Student: What is the target, and where does the binder sit?

Tutor: It is a bacterial LLM class flavin-dependent oxidoreductase, possibly just one domain. The site is a stretch of beta sheet with its neighboring helices and loops. Every structure and effect here comes from a prediction model, and none is confirmed by experiment.

Student: The target's sequence is: MQQPHPPVWLASSSPDAIDWSAAHGYSILMDPHSTHADLGTKYQDYLGALADHGHSADGRVTPMARLVAVAATDDEAREVARRGAEWTIASYINPARTSFTPDLRPASARSAPAPTVDPVTRYVDQVIIHGSPSRVVDELHRLQDEIGLHYLLCAPLSHESFLRLTEEVIPRV

The starting minibinder, 71 residues long and our first template, is: QDEEALAAFERNGIRFHILKGRDDRPSKVMPTLSDADDDDRVTLSITVDDRGRTVITVTRNGEVVFRAYFN

Here is the predicted structure of the unmutated complex.
């Protein structure tokens, strides 16, 4: 028996592609491995283009999937996040390839050579949501305010992260 | 049953869906889409299978590139 097809999103990252998607009233996908800063820029550009082309954002869903590490302290959560980042990166790193995660920053942010940053550290700092419960609450509010977060697919990196997320983070959001 | 039912929350304008891995750790979240073209059609679906598992499926241009099962 045929099931209804899921909604379709476009992986639009360039300004022209974002404008094209918005002009047609399509949704765009928040890439699960792009940094929060890059997603924020892309989403604001999309919302602006959507309005400019006369389409409403009402009723649209743009999920963001993130690994989440919550522990009693920020340092403990960071270590959980580091181990999760190592797992994630090991899954995508191929010795025949140059990078496991492309730089999705705007072109202006990529104009100078970046300092060498360990890929695990970059993923922890820019993609994973982690911290003590109060820090994670603050980060979720920041993402809501800065990048329009409204639907989070949480992949907890430990059982403790799951428990603290449900018992200590979400109730305080 | 309770954890799956409690995996979907809404608070202060944010909806949460909590994904759990099979062995109390998550599966890989998703393959990177960093090499996707602007024209690539990507779908992300979240379904529940007949065993009650949350299933995340990502396709790229009609081809499944990631599937994970969560309880």
């Amino acid at each position: 028996m045929q099931q209804p097809h899921p909604p379709v999103w476009l992986a639009s990252s360039s300004p022209d592609a974002i404008d094209w998607s918005a002009a047609h009233g399509y949704s765009i996908l928040m890439d699960p491995h792009s940094t929060h800063a890059d997603l924020g820029t892309k989403y604001q550009d999309y919302l602006g283009a959507l309005a400019d082309h006369g389409h409403s954002a009402d009723g649209r869903v743009t999920p963001m999937a993130r690994l989440v590490a919550v522990a009693a302290t920020d340092d403990e959560a960071r270590e959980v996040a580091r181990r999760g980042a190592e797992w994630t990166i090991a899954s995508y790193i191929n010795p025949a390839r140059t990078s496991f995660t492309p730089d999705l920053r705007p072109a202006s942010a990529r104009s100078a050579p970046a300092p060498t940053v360990d890929p695990v550290t970059r993923y922890v700092d820019q993609v994973i949501i982690h911290g003590s419960p109060s820090r994670v609450v603050d980060e979720l509010h920041r993402l809501q305010d800065e990048i329009g977060l409204h639907y989070l697919l949480c992949a907890p990196l430990s059982h403790e992260s799951f428990l603290r997320l449900t018992e200590e983070v979400i109730p305080r959001v | 049953q309770d954890e799956e039912a409690l995996a979907a929350f809404e608070r202060n304008g944010i909806r949460f869906h909590i994904l759990k891995g099979r062995d109390d750790r998550p599966s890989k979240v998703m393959p990177t889409l960093s090499d996707a073209d602007d024209d690539d059609r990507v779908t992300l679906s979240i379904t529940v299978d007949d065993r009650g598992r949350t299933v995340i499926t990502v396709t790229r241009n009609g081809e499944v590139v990631f599937r994970a099962y969560f309880n």

The first candidate is R15W+D24R+R25K. Binder Arg15 pairs its backbone with target His150 and Leu152 and lies against Tyr151. Binder Asp24 grazes target Ser158 and His159, while Arg25 has no lasting contact. What happens?

Tutor: Computed binding goes down. The model cannot place this binder reliably, so there are no new contacts to read. A bulky tryptophan may disturb the strand pairing, but the loop mutations could also be responsible.

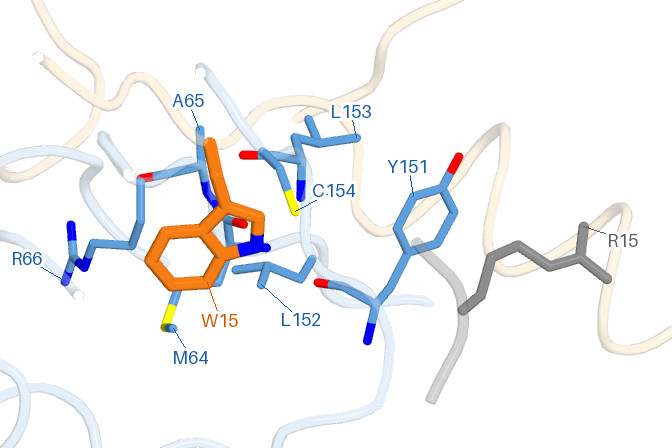
R15W near target Tyr151 and Leu153, overlaid on the template's pose, with the old side chain gray, the new one orange and target residues blue. Only one of the repeated predictions is pictured each time, with dashes for its possible hydrogen bonds; only those that persist from model to model count as bonds in the text.

Student: What about R15H+D24P+D38E? Binder Asp38 hydrogen-bonds to target Ser13 and Ser14 and touches Ala17.

Tutor: This candidate is less likely to bind, by the model, and its position is uncertain. Proline restricts the loop's backbone, and glutamate may overshoot the serines that aspartate reaches. Neither effect can be separated from that of His15.

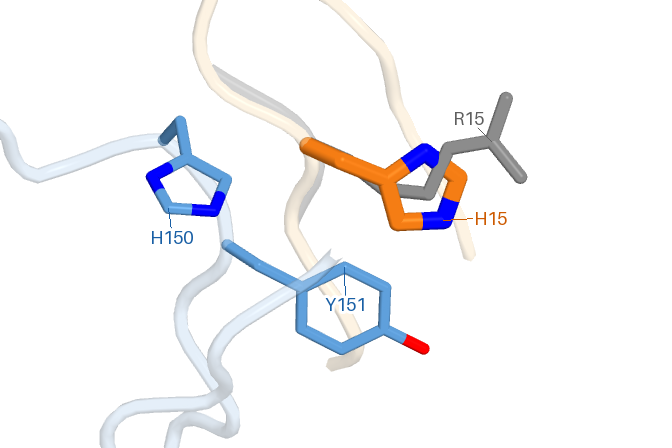
R15H beside target His150 and Tyr151.

Student: Next is E3D+G13I+L33Y. Binder Glu3 has no stable contact, Gly13 brushes target Gln144 and His150, and binder Leu33 brushes target Leu29 and Asp31.

Tutor: Computed binding falls sharply, with no dependable pose. Such light contacts don't explain it. Gly13 sits in the turn before the pairing strand, which may need backbone angles that isoleucine adopts poorly.

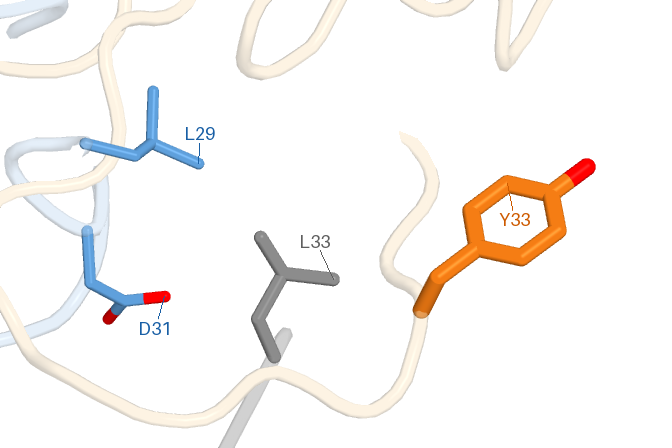
L33Y near target Leu29 and Asp31, overlaid on the template's pose.

Student: And R15W+F16V? Binder Phe16, on that strand, nestles among target Leu140, Leu152, Ile170 and Val173.

Tutor: By the model, it is much less likely to bind, and no clear arrangement emerges. Valine probably leaves that hydrophobic pocket underfilled, though Trp15 also appears in an earlier setback.

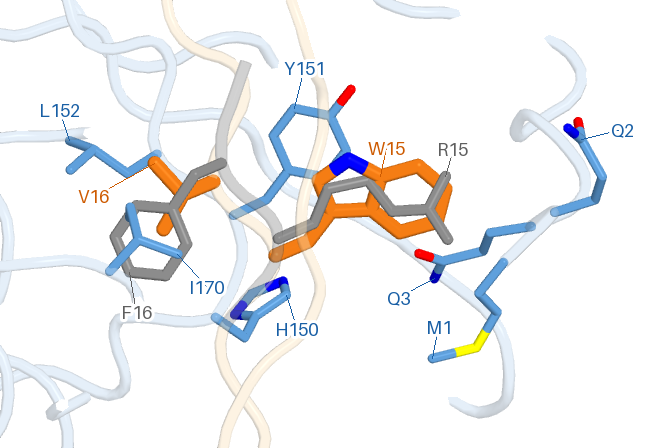
R15W and F16V with target His150, Tyr151, Leu152 and Ile170.

Student: How does K20H+S34M+D35A fare? Binder Lys20 rests on target Phe162. In the binder's helix, Ser34 skims target Asp31, Phe100 and Pro102, and Asp35 holds nothing steadily.

Tutor: Computed binding goes up, and this becomes the template. His20 keeps Phe162 and hydrogen-bonds to target His159. Met34 reaches target Pro32, His33, Thr88, Tyr92 and Tyr123, with backbone hydrogen bonds to His33 and Tyr92, and Ala35 also meets Tyr92. Nonpolar side chains plausibly suit this ring-rich patch, though the credit belongs to the whole set.

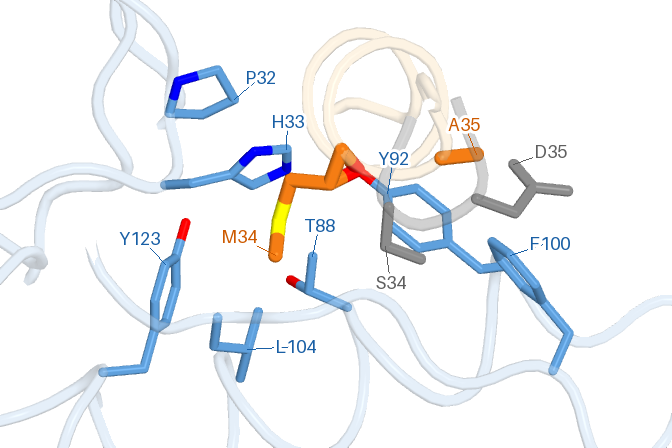
S34M and D35A near target His33, Thr88 and Tyr92, with the old binder overlaid on the new pose.

Student: Then comes I18S+D38G. Binder Ile18 sits against target Cys154, Pro156, Phe162 and Leu165, and Asp38 now hydrogen-bonds to the backbone of target Ser14.

Tutor: Computed binding drops steeply, and the model finds no convincing placement. Serine is likely too small and polar for that greasy cluster, while glycine removes the side chain that holds Ser14.

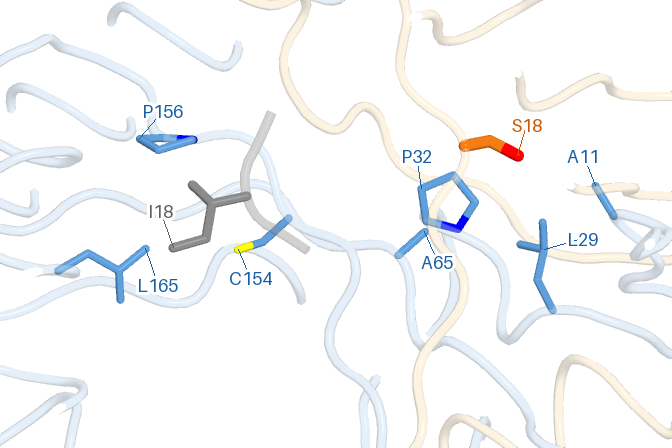
I18S near target Cys154, Pro156 and Leu165, overlaid on the template's pose.

Student: What does P26D+A35S do? Binder Pro26 touches target Trp87 and Leu157, and Ala35 touches target Tyr92.

Tutor: It is far less likely to bind, by the model. The binder sits differently, and neither new residue keeps a stable contact. Both mutations put polar groups where nonpolar ones meet aromatic rings, and losing proline may also loosen the loop.

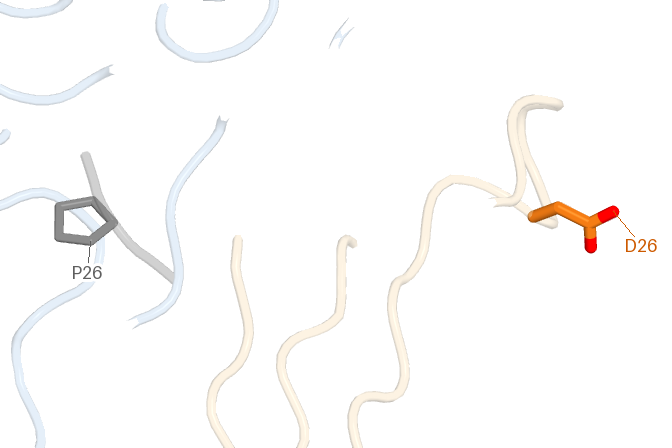
P26D, with the old binder overlaid on the new pose and no target residue close enough to draw.

Student: How about G13F+F16L+D24Y? Gly13 and Phe16 sit as before, and binder Asp24 now hydrogen-bonds to the backbone of target His159.

Tutor: There is a large fall in computed binding, and the pose is unresolved. Leucine is hydrophobic but may not fill the pocket as phenylalanine does. Replacing the turn's glycine or the loop's aspartate could matter as much.

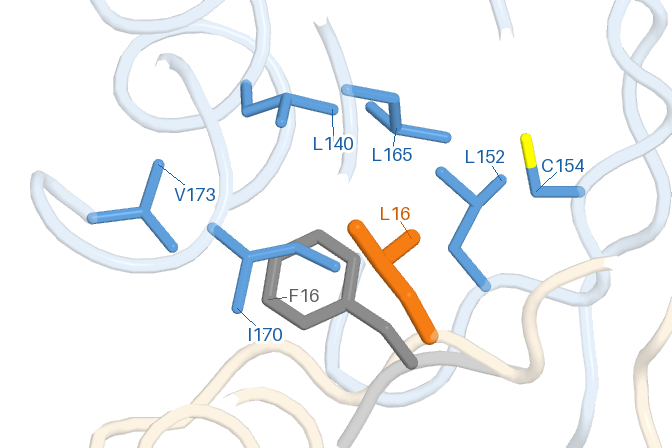
F16L among target Leu140, Leu152, Ile170 and Val173.

Student: Now H17I+D37A. Binder His17 hydrogen-bonds to target Tyr151, leans on it, and pairs its backbone with Leu152 and Cys154. Binder Asp37 has no persistent contact.

Tutor: The model makes this one more likely to bind, so both mutations enter the template. Ile17 keeps the pairing and, without the hydrogen bond to Tyr151, lies against both that ring and target Leu153. A beta-branched, nonpolar residue should suit this strand. Ala37 makes no steady contact, but an indirect contribution remains possible.

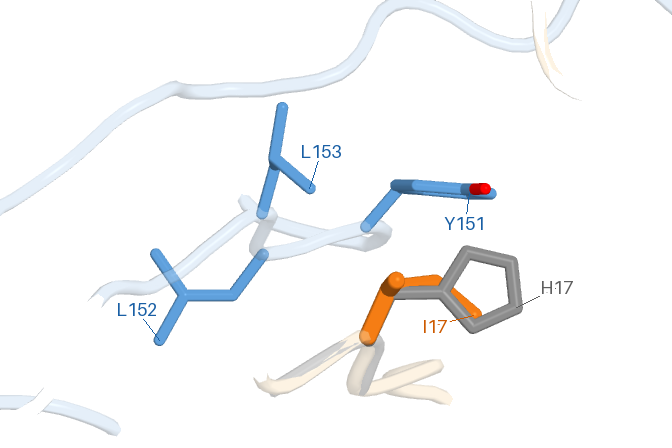
H17I beside target Tyr151, Leu152 and Leu153.

Student: What follows from L19W+H20Y+S45R? Binder Leu19 touches target Leu153 and pairs with Cys154, His20 holds target His159 and Phe162, and binder Ser45 touches target Val8.

Tutor: Computed binding goes down a long way. Trp19 keeps leucine's contacts, Tyr20 adds target Ser158 and hydrogen-bonds to the His159 backbone, and Arg45 only grazes target Pro7 and Val8. Elsewhere, binder Asp38 gains a salt bridge to target Arg110, but binder Val42 loses its backbone pairing with target Ala11, Asp24 its bond to His159, and Met30 its contact with Leu153. The larger side chains may nudge the binder out of alignment.

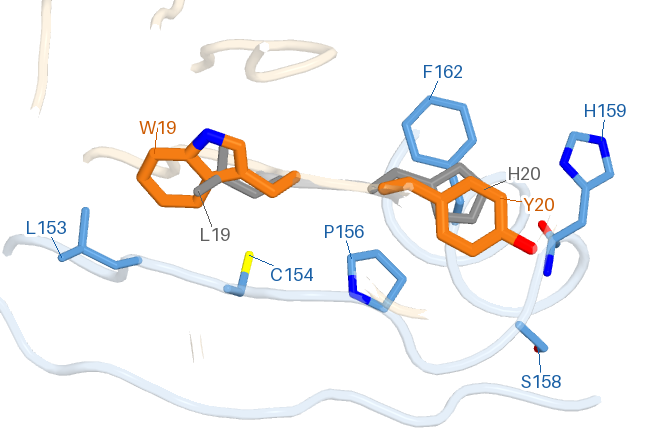
H20Y and L19W near target Leu153, His159 and Phe162.

Student: And N12Y+R15L+M30F? Binder Asn12 hydrogen-bonds with target Gln144 and Val173, and Arg15 still lies on target Tyr151. Binder Met30 fits among target Ala65, Arg66, Leu67, Leu153 and Cys154.

Tutor: This candidate is much less likely to bind, by the model, which settles on no pose. Tyrosine may disrupt the turn's hydrogen bonds, and a rigid phenyl ring may not fit where flexible methionine does. Leu15's part is unknown.

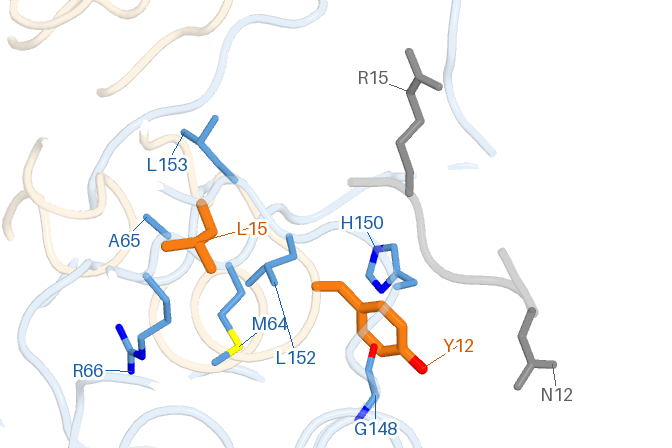
R15L and N12Y near target His150 and Leu152, overlaid on the template's pose.

Student: What of G13A+I14L? Gly13 has only its glancing contacts, and binder Ile14 rests on target Gln144 and Leu149.

Tutor: Computed binding plunges, leaving no trustworthy pose. Every candidate replacing Gly13 so far fares badly, which suggests the turn needs glycine, although it is never mutated alone. Leucine also lacks isoleucine's strand-favoring branch.

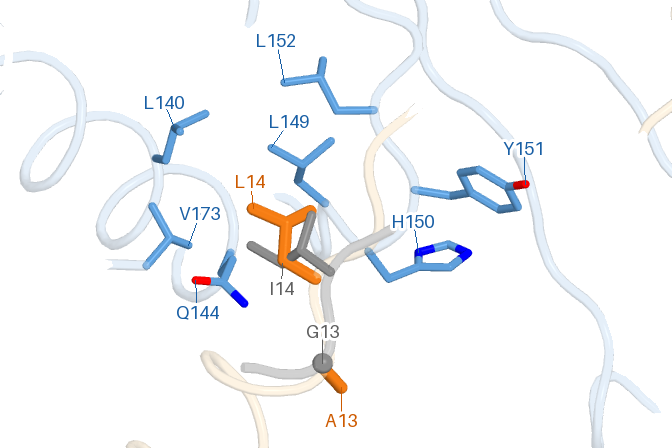
I14L and G13A near target Gln144, Leu149 and His150.

Student: Next is F16N+R25M. Phe16 occupies its pocket, and binder Arg25 now lies against target Trp87.

Tutor: By the model, binding becomes far less likely, and the placement is unclear. Asparagine would put a polar amide among hydrocarbon side chains. Like valine and leucine, it is smaller than phenylalanine, so poor filling could explain them all, though each comes with other mutations.

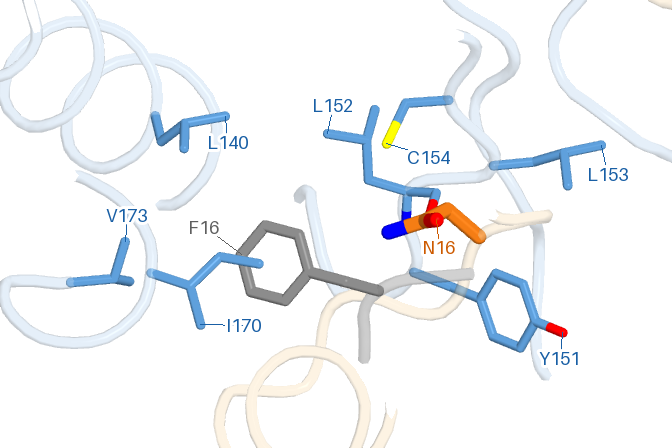
F16N among target Leu140, Leu152 and Ile170, overlaid on the template's pose.

Student: What happens with R15E+P31Q? Arg15 has its backbone pairing and Tyr151 contact, and binder Pro31, in the helix, touches target Trp87 and Ser91.

Tutor: Computed binding rises, giving a new template. Glu15 keeps arginine's contacts, and Gln31 keeps only Trp87. Binder Pro26 trades target Leu157 for Leu67, Asp38 gains target Ser13 and Ala17, and Leu19 and Asp24 lose contacts. These shifts don't clearly explain the gain. Removing proline may steady the helix, and position 15 evidently need not be arginine.

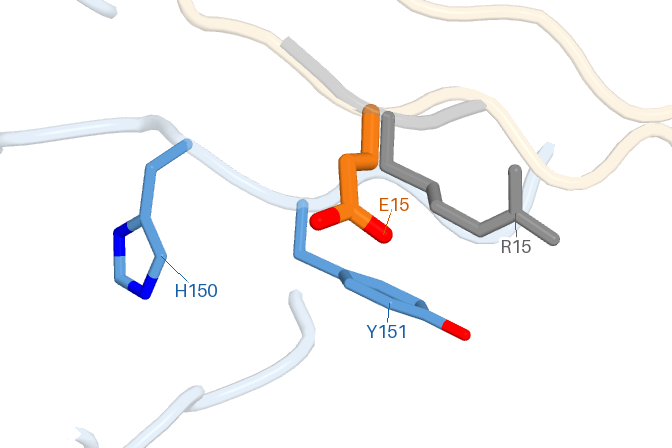
R15E beside target His150 and Tyr151.

Student: How does A5E+L44V turn out? Binder Ala5 has no regular contact. Leu44, on another binder strand, pairs its backbone with target Trp9 and touches its side chain.

Tutor: It is less likely to bind, by the model. Val44 keeps both interactions and Glu5 gains none. Small gains and losses appear elsewhere, including binder Asp38 letting go of target Ser13, but the contacts give no clear cause.

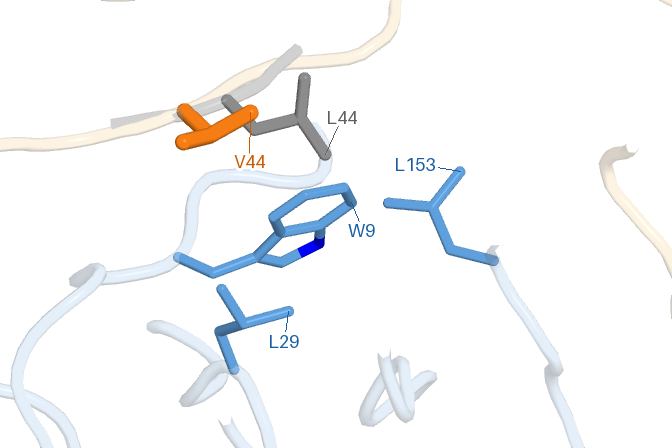
L44V near target Trp9, Leu29 and Leu153.

Student: And I18V+L44V, with Ile18 in its cluster around target Phe162 and Leu44 on target Trp9?

Tutor: Computed binding stays about level, so the template stands. Val18 keeps the cluster and adds target Thr166, while Val44 retains the backbone pairing and touches target Leu29. Valine seems to preserve the nonpolar contact that serine cannot offer at position 18. Val44 looks tolerable here, so the preceding loss may owe more to Glu5.

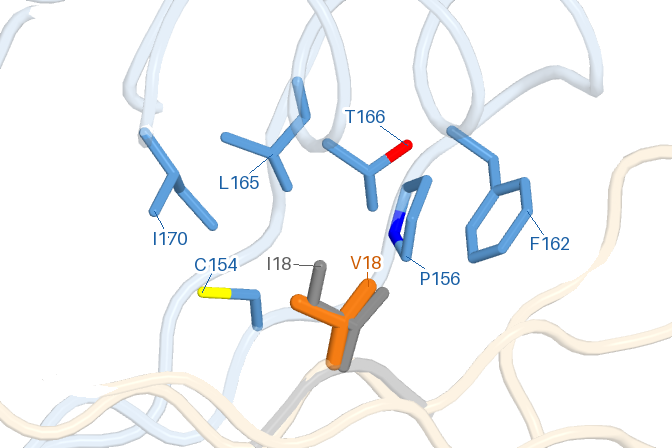
I18V among target Pro156, Phe162, Leu165 and Thr166.

Student: Which design is best overall?

Tutor: The one carrying R15E+H17I+K20H+P31Q+S34M+D35A+D37A. By the model, it is far more likely to bind than the start, and its interface is confidently predicted. Its sequence is: QDEEALAAFERNGIEFIILHGRDDRPSKVMQTLMAAADDDRVTLSITVDDRGRTVITVTRNGEVVFRAYFN

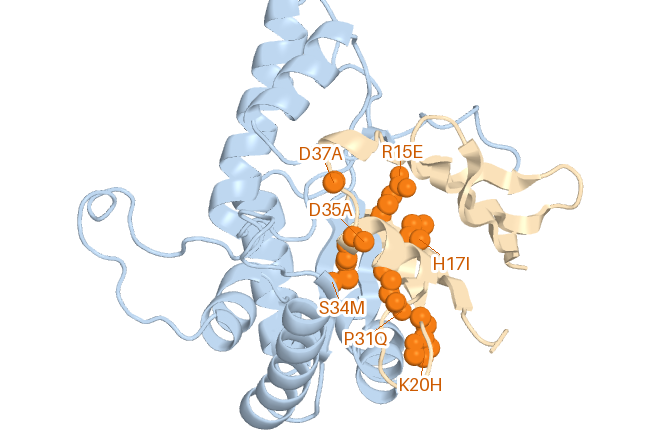
The final complex, with the target pale blue, the binder pale orange and side chains that differ from the start as orange spheres.

Student: So what does this target want from a binder?

Tutor: The predictions favor backbone pairing in two places: binder positions 15, 17 and 19 with target His150, Leu152 and Cys154, and binder 42 and 44 with target Ala11 and Trp9. Along the first of these strands, they favor phenylalanine at 16, isoleucine at 17, a branched nonpolar residue at 18, and histidine at 20 to reach target His159. Nearby, they favor Pro26 against target Trp87, flexible Met30 on target Leu153, nonpolar Met34 and Ala35 against target Tyr92, and Asp38 for the target's serines.

They argue against replacing Gly13, shrinking Phe16, putting polar residues at 18, 26 or 35, and adding bulk at 19 and 20. Since the mutations come in groups, each preference for a single position remains an inference.